# Shaping a minibinder against a bis(5'-nucleosyl)-tetraphosphatase

The target is a symmetrical bis(5'-nucleosyl)-tetraphosphatase from Kangiellaceae, or possibly one domain of it. Its binding site is mostly helical surface with adjoining loops, mixing nonpolar and charged side chains. The binder is a 72-residue minibinder that meets it mainly through its third helix.

Target sequence: MATYAIGDIQGCYDEFRLLLKTIAFNPSQDRLWLAGDLISRGPKSLEVLNYIYEHQDHFDIVLGNHDLHLLAVYYTGAKLPKNDDLNRILVADNVKPLMKFLRHQSIAVYDKHLDFLMTHAGVPPGWDLNQTLACAYELEQVLADKDSAIDFFQHMYGNKPNHWQKNLTGIDRLRFITNAFTRMRFCHQDGSLDFKSKSTPGKQTKGLSPWYELSDIAHETQVVFGHWAALEGQAKAKNIYAIDTGCVWGNRLTALRLEDHKRFHVKALRKWS

Starting binder: MFTLKDLDEYLNEEGIEKLEEEVYKKVKDKKEQERFLGELEEAKKLLKSGDFQDFYKAFRILRKIVYRIIED

Backbone model:
């Protein structure tokens, strides 16, 4: 029995299927953790979502920023650019069950036995494990109820507030939580989130640090996360495992076996975005 | 009526027992039914610990099962 965490698929369906073969995935014994951003930019987002939906008993999934964007478009009736591949999902006959399925996925996955936490983007400075799970719980409750989810999707966009305060309430609180779990890379020294620098560490605006250099979460548990393709799967920190290896950008799709940290890769079939 | 709106009200033993009744009624595949009932028994044990990590795991179990059997 093994648990594999898989980085941002982003519509790279063929690479995803090849990766499952590469790890010799046994659905009767093994589990898959998906780090979010299942869709967008790649060529086969509908096929990815259909496969995951049809085999959902084998997956634990956290939502990424692209997943939330698709949900927001669907639930608010917004429009995507005409050439966006995600339109294939929005017009699919099974769009309703697919969107319900996606909306009910997690913001965090934690396994006490494996001693592993998965989030899409990481853990903001100042949050311990219980605070992280409590904030995930708050957002998951909002997403579970269709009416509160629609209200959230109408207001979730924005970069502020970017500094955590325990007394944040309402949409300000939910927006910070959403941004921390799905959009974070670098942070200011006071722990505030940055959204401008997306480079590899060392090329960022002076004064910014990767979130994992400012967070103490690695002292409590191991963390696996996606989102940050520019890391190329390398977070230089103990107990912190980056697994977004930029498949949609032409690099590779990565699986991490959580029990022994062994990595498995498939090369992107081409540069998709 | 059991709804996703009230999920947090069911994060206790009595609420889980009500969800077990819904699983018996609505889950037609017997292997899936047995699996869900087993997961609900685990959730009851987790809620007794008082540990937030166990509470969160119980919440995820309940949410997954409720999503599967309750109309949106």
């Amino acid at each position: 029995m093994a648990t594999y965490a898989i980085g941002d698929i982003q519509g790279c369906y063929d690479e995803f299927r090849l990766l499952l073969k590469t790890i010799a995935f046994n659905p009767s014994q093994d589990r898959l953790w998906l780090a979010g951003d299942l869709i967008s930019r790649g060529p086969k987002s509908l096929e990815v979502l259909n496969y995951i939906y049809e085999h959902q008993d084998h997956f634990d999934i956290v939502l990424g920023n692209h997943d939330l964007h698709l949900l927001a478009v669907y639930y608010t009736g917004a429009k995507l650019p005409k050439n966006d591949d995600l339109n294939r999902i929005l017009v699919a006959d099974n769009v309703k069950p697919l969107m319900k399925f996606l909306r009910h996925q997690s913001i965090a996955v934690y396994d006490k036995h494996l001693d592993f936490l998965m989030t899409h983007a990481g853990v903001p400075p100042g949050w311990d494990l219980n605070q992280t799970l409590a904030c995930a719980y708050e957002l998951e409750q909002v997403l579970a109820d269709k009416d509160s989810a629609i209200d959230f999707f109408q207001h979730m966009y924005g970069n502020k507030p970017n500094h955590w305060q325990k007394n944040l309430t309402g949409i300000d609180r939910l927006r910070f939580i959403t941004n921390a779990f799905t959009r974070m890379r670098f942070c200011h020294q006071d722990g505030s989130l940055d959204f401008k620098s997306k480079s590899t560490p060392g090329k960022q605006t002076k004064g910014l640090s990767p979130w994992y250099e400012l967070s103490d979460i690695a002292h409590e548990t191991q963390v696996v996360f996606g989102h940050w393709a520019a890391l190329e799967g390398q977070a230089k920190a103990k107990n912190i495992y980056a697994i977004d290896t930029g498949c949609v950008w032409g690099n590779r799709l990565t699986a991490l076996r959580l029990e022994d940290h062994k990595r498995f890769h498939v090369k992107a079939l081409r540069k998709w975005s | 009526m059991f709804t996703l709106k009230d999920l947090d009200e069911y994060l206790n033993e009595e609420g889980i027992e009500k969800l077990e009744e819904e699983v018996y009624k609505k889950v037609k595949d017997k292997k899936e039914q047995e699996r869900f009932l087993g997961e609900l028994e685990e959730a009851k044990k987790l809620l007794k610990s008082g540990d937030f990590q166990d509470f969160y795991k119980a919440f995820r179990i309940l949410r997954k099962i409720v999503y599967r059997i309750i109309e949106d």

Every structure and outcome here is computed, with each mutation's effect inferred from a predicted complex rather than measured. Each variant is made from the working design, the best so far, and compared with it. Mutations always belong to the binder, and target residues are identified as such.

## R35->L and R63->K

R35, in the binder's second helix, forms a salt bridge with target D57. R63, in the third, pairs with target E140, lies against H104 and hydrogen-bonds to the target backbone. Can R35->L with R63->K be regarded as beneficial?

No, the pair is predicted to be inconsequential, and the working design stays. L35 makes no lasting contact, while K63 keeps the salt bridge and bonds to the backbone of target H104 and Q105. Lysine appears an adequate substitute, and the bridge from position 35 seems dispensable.

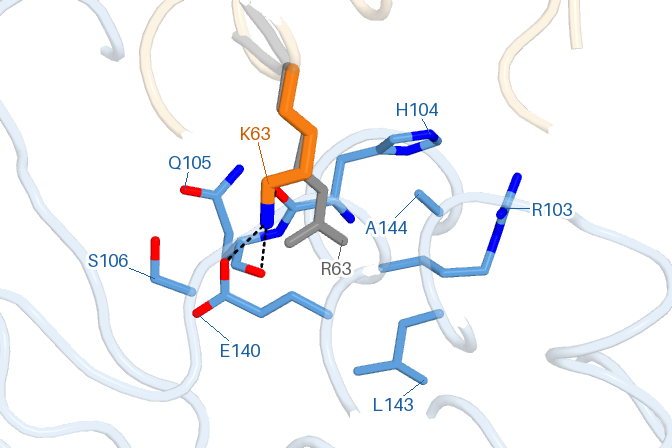
R63->K near target H104, Q105 and E140, with the old side chain gray, the new one orange and target residues blue. These views use one predicted model apiece and draw its polar contacts as dashes; the description keeps to bonds found in a majority of the models.

## R63->L and Y67->M

Along the helix from R63 and its polar network, Y67 rests against target K100, F101 and H104. Is a variant with R63->L and Y67->M expected to keep, gain or lose binding?

It is likely to keep it, without displacing the working design. L63 touches target H104 and A144, and M67 stays beside K100 and H104. Binder R60 shifts toward the target's H104 backbone and E140, so this shift and the new nonpolar contact may offset the lost salt bridge.

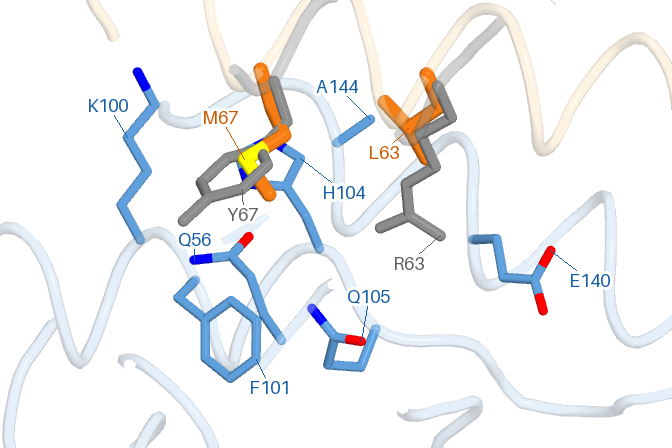
R63->L and Y67->M with target K100, H104, E140 and A144.

## K5->D and F59->L

K5, in the binder's opening loop, only grazes target D145. F59, in the third helix, lies across target Y137, E140 and Q141. What do K5->D and F59->L do to affinity?

They lower predicted affinity sharply. D5 has no stable partner, L59 reaches only target Y137, and binder F55 and Y56 also lose contacts. Leucine may be too small to replace the ring, though an acid near target D145 could share the blame.

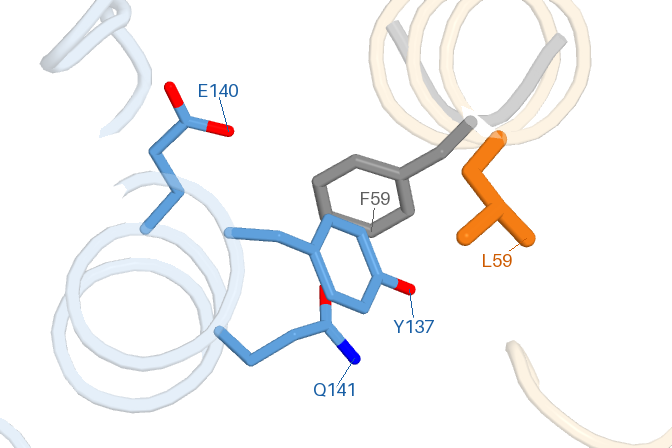
F59->L with target Y137, E140 and Q141.

## K5->E and Q53->I

K5 sits at the fringe, by target D145. Q53, early in the third helix, touches target Y110, L129 and L133 and hydrogen-bonds to N130. If K5->E and Q53->I were the only differences from the working design, would binding remain the same?

No, it is predicted to decrease. E5 puts a negative charge beside target D145, while I53 keeps Y110 and L129 but loses L133 and the hydrogen bond. Either repulsion or the missing amide could be responsible.

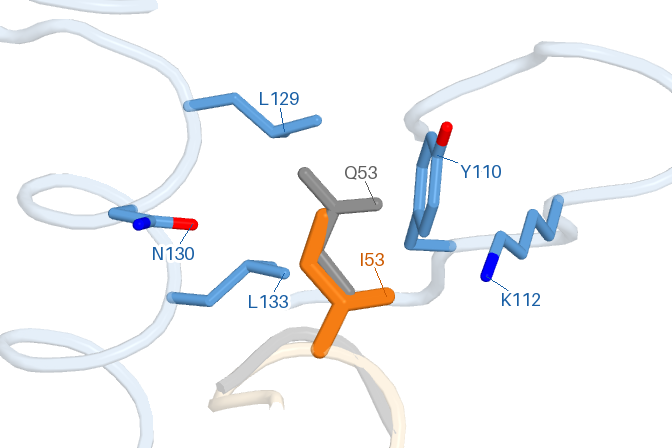
Q53->I with target Y110, L129, N130 and L133.

## F52->V and Y56->K

F52, in the third helix, covers target L133 and A134. A turn later, Y56 lies against target L133, A136, Y137 and E140, hydrogen-bonding to E140 and the backbone of A108. Suppose we need a binder at least as good as the working design: does F52->V with Y56->K clear that bar?

No, it falls far short in the prediction. The binder cannot be placed reliably, so there are no new contacts to read. Removing two rings and putting a charge into a largely nonpolar patch plausibly undermines the center of the interface.

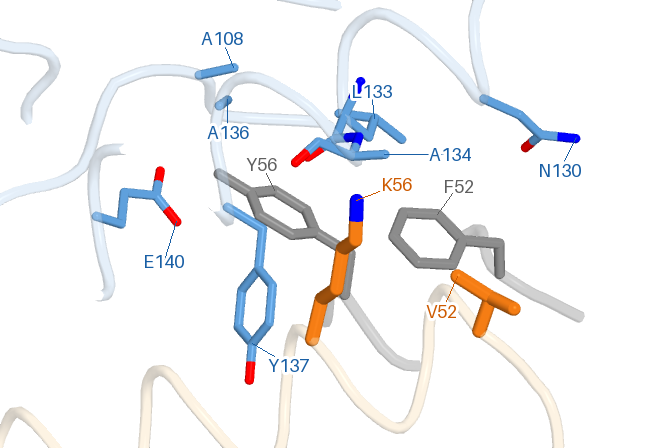
The sites of Y56->K and F52->V with target A108, L133, A134, Y137 and E140.

## L4->N and R68->A

L4, in the opening loop, touches target A144. R68, late in the third helix, leans on target Q56 and forms a salt bridge with D57. How do L4->N and R68->A alter recognition of the target?

Predicted recognition worsens. N4 meets target Q141 instead, and A68 has no lasting contact. The variant gives up both a nonpolar contact and a charge pair, and their costs cannot be separated.

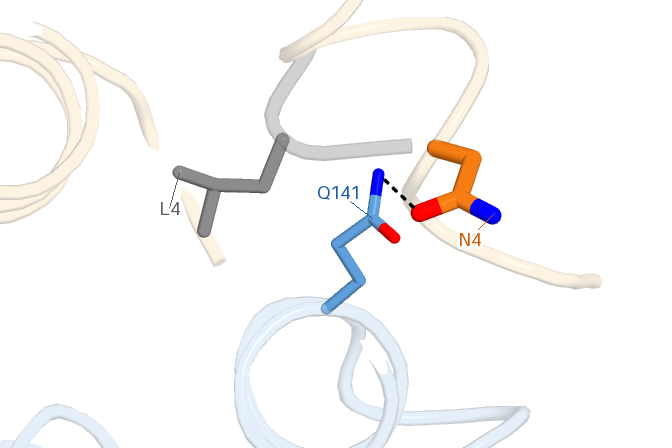
L4->N near target Q141, with the old binder laid onto the new pose.

## Q53->L and F59->K

Q53 supplies the hydrogen bond to target N130, and F59 spans target Y137, E140 and Q141. Do Q53->L and F59->K benefit engagement of the target?

No, they are predicted to be detrimental. Like isoleucine, L53 retains only target Y110 and L129. K59 touches Y137 alone and forms no salt bridge with nearby E140. The target seems to prefer the amide at 53, the ring at 59, or both.

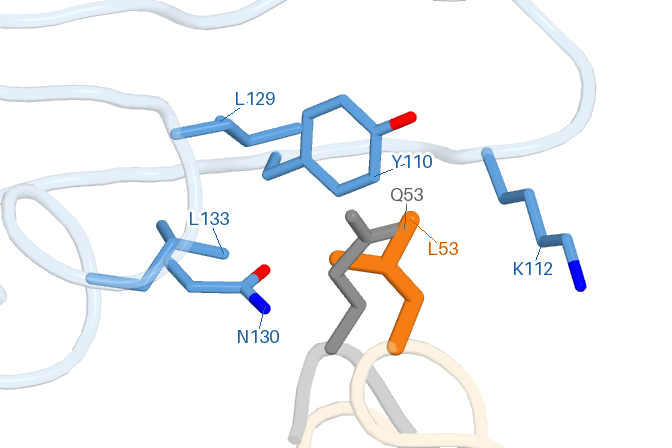
Q53->L with target Y110, L129, N130 and L133.

## F52->I and R60->L

F52 lies over target L133 and A134. R60, midway along the same helix, pairs with target D60, hydrogen-bonds to S106 and touches V109. Should we expect F52->I with R60->L to keep, gain or lose binding?

It is likely to lose binding. I52 contacts target N130 in place of the nonpolar pair, and L60 merely skims S106, A108 and E140. Leucine cannot supply arginine's polar bonds, and isoleucine offers less surface than a ring, so both may contribute.

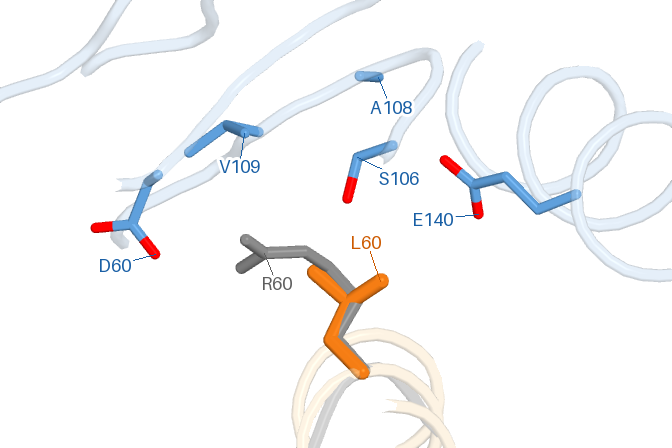
R60->L with target D60, S106, V109 and E140.

## R35->N and R68->S

These two binder arginines, on different helices, both form salt bridges with target D57, and R68 also touches Q56. What happens to affinity with R35->N and R68->S?

Predicted affinity falls. Neither new residue holds a contact, leaving target D57 without either partner. Because losing the R35 bridge was tolerated earlier, R68 is the likelier cause, though losing both together may matter.

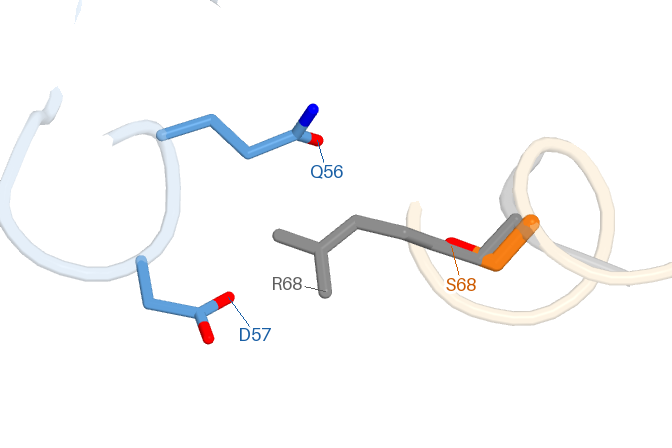
R68->S with target Q56 and D57.

## L4->F and Y67->A

L4 touches only target A144, while Y67 covers target K100, F101 and H104. With L4->F and Y67->A as the only changes, would binding remain the same?

No, it is predicted to increase, and this variant becomes the working design. F4 reaches target K100 and H104 as well as A144. A67 still touches H104, and its backbone hydrogen-bonds to K100. The new ring seems to take over surface that the tyrosine vacates, so the mutations may cooperate, but neither is tested alone.

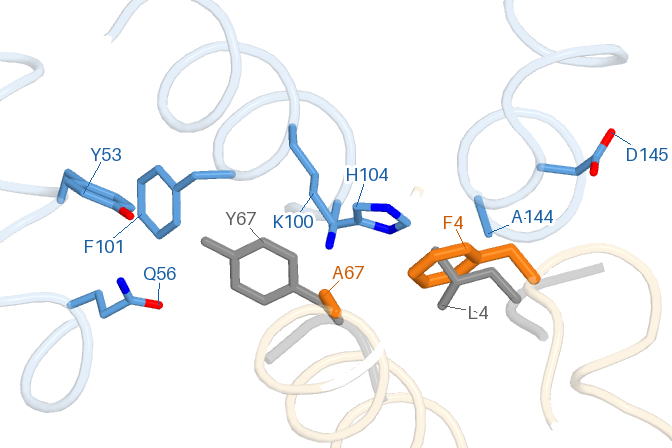
Y67->A and L4->F with target K100, F101, H104 and A144.

## E9->K and R63->L

E9, in the opening loop, has no regular target partner. R63 now touches target H104 and A144, pairs with E140 and makes several hydrogen bonds. Does E9->K with R63->L at least match the working design?

Yes, it is predicted to surpass it, and both mutations are carried forward. K9 makes no lasting contact, while L63 sits against target H104 and A144. Binder R60 trades its bridge with target D60 for a bond to the H104 backbone, and binder F4 now rests against target D145.

R63->L made no net difference alongside Y67->M. Leucine may fit better now that F4 shares the same patch, or the charge reversal at 9 may help in a way the contacts do not show.

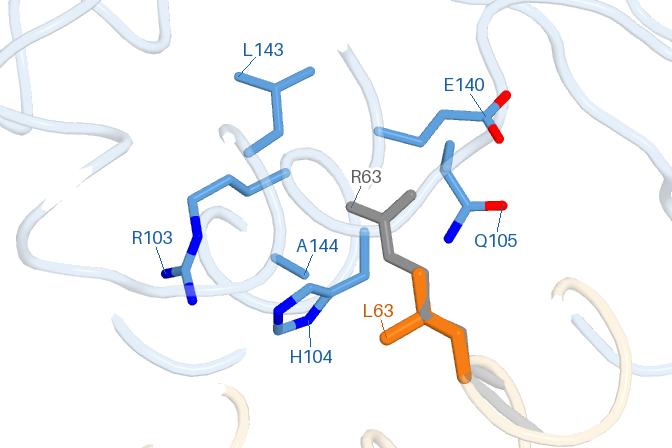
R63->L with target H104, Q105, E140 and A144.

## Y56->F and I70->V

Y56 hydrogen-bonds to target E140 and the A108 backbone. I70, in the binder's tail, bonds through its own backbone to target K100. How do Y56->F and I70->V change recognition?

Predicted recognition worsens greatly. V70 keeps the backbone bond, and F56 still lies among target L133, A136, Y137 and E140, but both of the tyrosine's hydrogen bonds vanish. That points toward the missing hydroxyl.

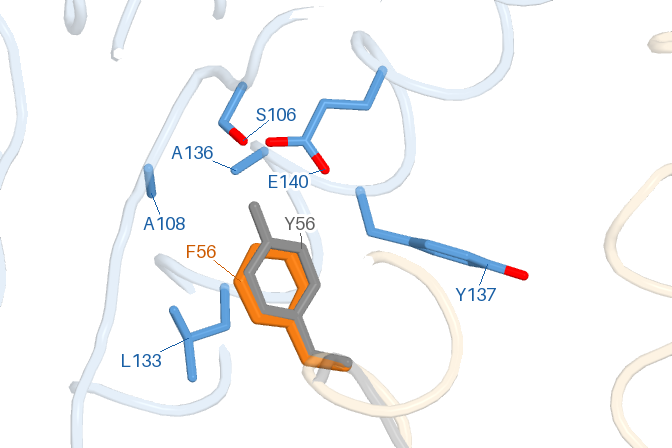
Y56->F with target A108, L133, Y137 and E140.

## D8->E and Y56->F

D8, in the opening loop, just brushes target Y137 and Q141, while Y56 links target A108 and E140. Can D8->E with Y56->F be considered beneficial?

No, it is predicted to be severely detrimental. E8 stays as peripheral as D8, and F56 again occupies the site without hydrogen bonds. A similar loss with a different companion mutation strengthens the case for the hydroxyl.

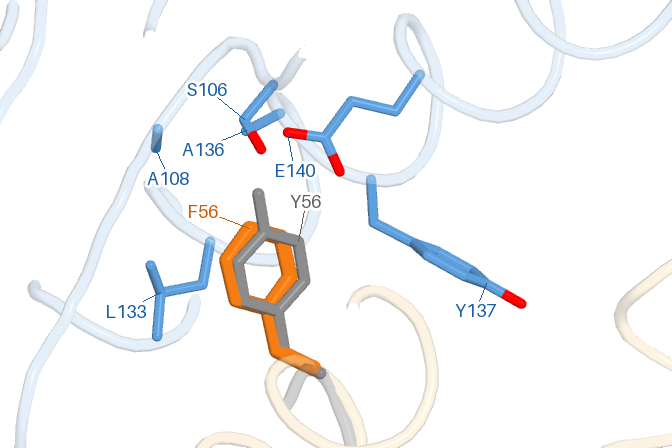
Y56->F among target S106, A108, A136 and E140.

## Y56->F and K64->L

Y56 makes both polar and nonpolar contacts, whereas K64, two turns along the helix, has no consistent target partner. Is the variant with Y56->F and K64->L likely to keep, gain or lose binding?

It is likely to lose a great deal. No trustworthy bound arrangement emerges, so contacts cannot explain the result. It fits a need for tyrosine at 56, although an effect of L64 cannot be excluded.

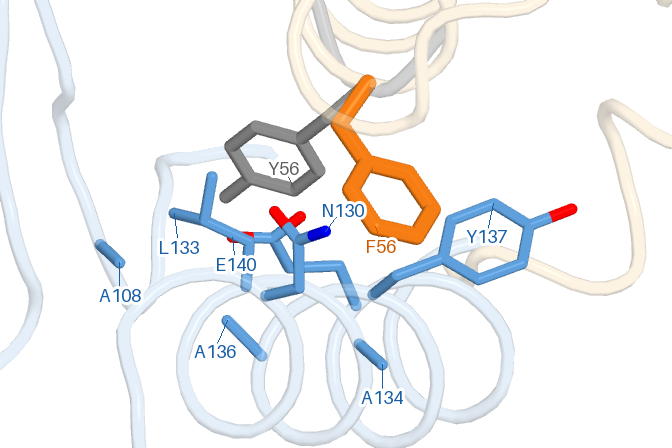
Y56->F near target A108, L133 and E140, with the variant laid onto the earlier design's pose.

## Q53->L and Y56->F

Q53 now touches target K112 as well as Y110, L129 and L133. It hydrogen-bonds to target N130, as Y56 does to A108 and E140. What do Q53->L and Y56->F do to affinity?

They lower predicted affinity steeply. L53 keeps only target Y110 and L129, F56 shifts to L133, A134 and Y137, and binder F52 loses its hold on L133 and A134. The lost hydrogen bonds may be what keeps this helix aligned.

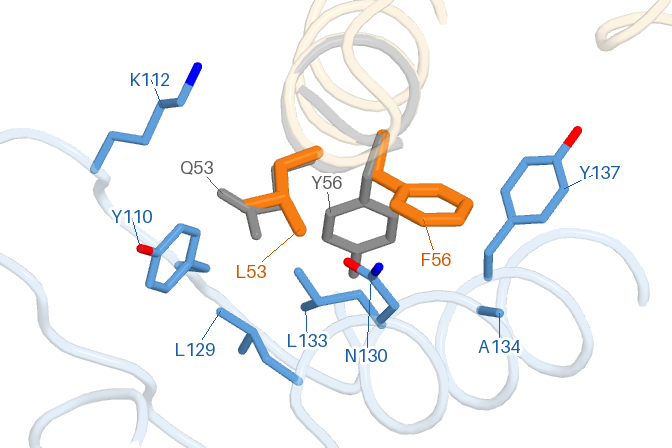
Y56->F and Q53->L with target Y110, N130, L133, A134 and Y137.

## F4->Y and F52->Y

F4 lies against target K100, H104, A144 and D145, and F52 against target L133, A134 and Y137. If F4->Y and F52->Y were the only differences, would binding remain the same?

Yes, it is predicted to stay about the same, and the working design is retained. Y4 hydrogen-bonds to target K100 and keeps its other neighbors, while Y52 keeps L133 and A134 but loses Y137. The rings probably do most of the work, though small opposing effects could cancel.

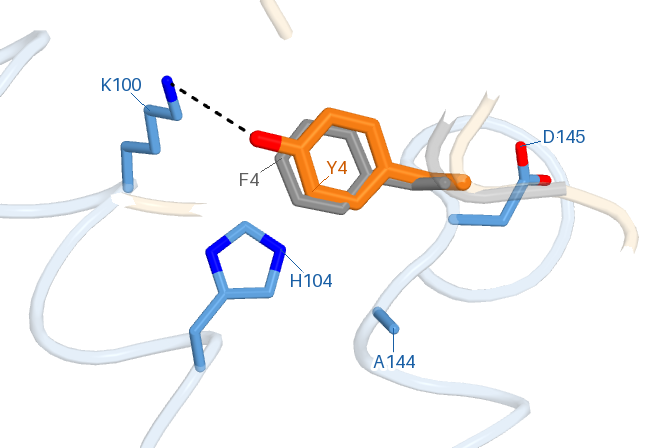
F4->Y with target K100, H104, A144 and D145.

## Q53->N and R68->D

Q53 reaches target N130 near one end of the third helix, and R68 pairs with target D57 near the other. Is a variant with Q53->N and R68->D at least as good as the working design?

No, it is predicted to fall short. The shorter N53 touches target Y110 and L133 but misses the N130 bond, and binder D51 loses its bridge to target K112. D68 has no stable contact, as might be expected of an acid replacing the partner of target D57. Both reach and charge may matter.

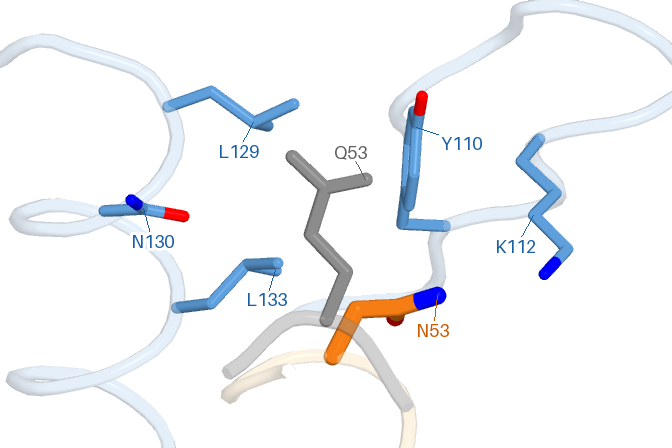
Q53->N with target Y110, K112, N130 and L133.

## What this target favors

The best design carries L4->F, E9->K, R63->L and Y67->A. It is predicted to bind far better than the starting design, with a confidently modelled interface.

Final binder: MFTFKDLDKYLNEEGIEKLEEEVYKKVKDKKEQERFLGELEEAKKLLKSGDFQDFYKAFRILLKIVARIIED

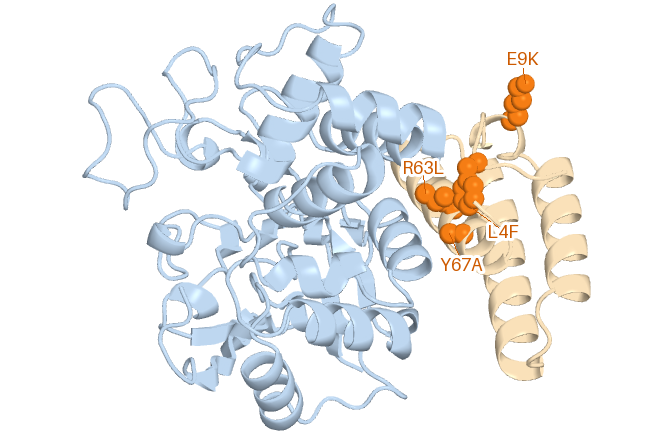
The whole final complex, with the target pale blue, the binder pale orange and side chains that differ from the start as orange spheres.

Since mutations came in pairs, preferences at single positions are inferences. The predictions most clearly favor tyrosine at binder position 56, with its ring against target L133, A136 and Y137 and its hydroxyl bonding to A108 and E140. Around it they favor aromatic rings at 52 and 59, and glutamine at 53 to reach target N130.

Near target H104 and A144, they favor an aromatic residue at 4 combined with leucine at 63 and alanine at 67. K9 accompanies these without a clear role. At the polar edges, they favor arginine at 60 for target S106 and E140, and at 68 for D57. Binder D51 and D54 pair with target K112, and D72 with R103, though these positions are untested.

The predictions argue against removing the hydroxyl at 56, replacing the rings at 52 or 59 with nonaromatic side chains, shortening the side chain at 53 or making it nonpolar, dropping the arginines at 60 and 68, and placing an acid at 5 beside target D145.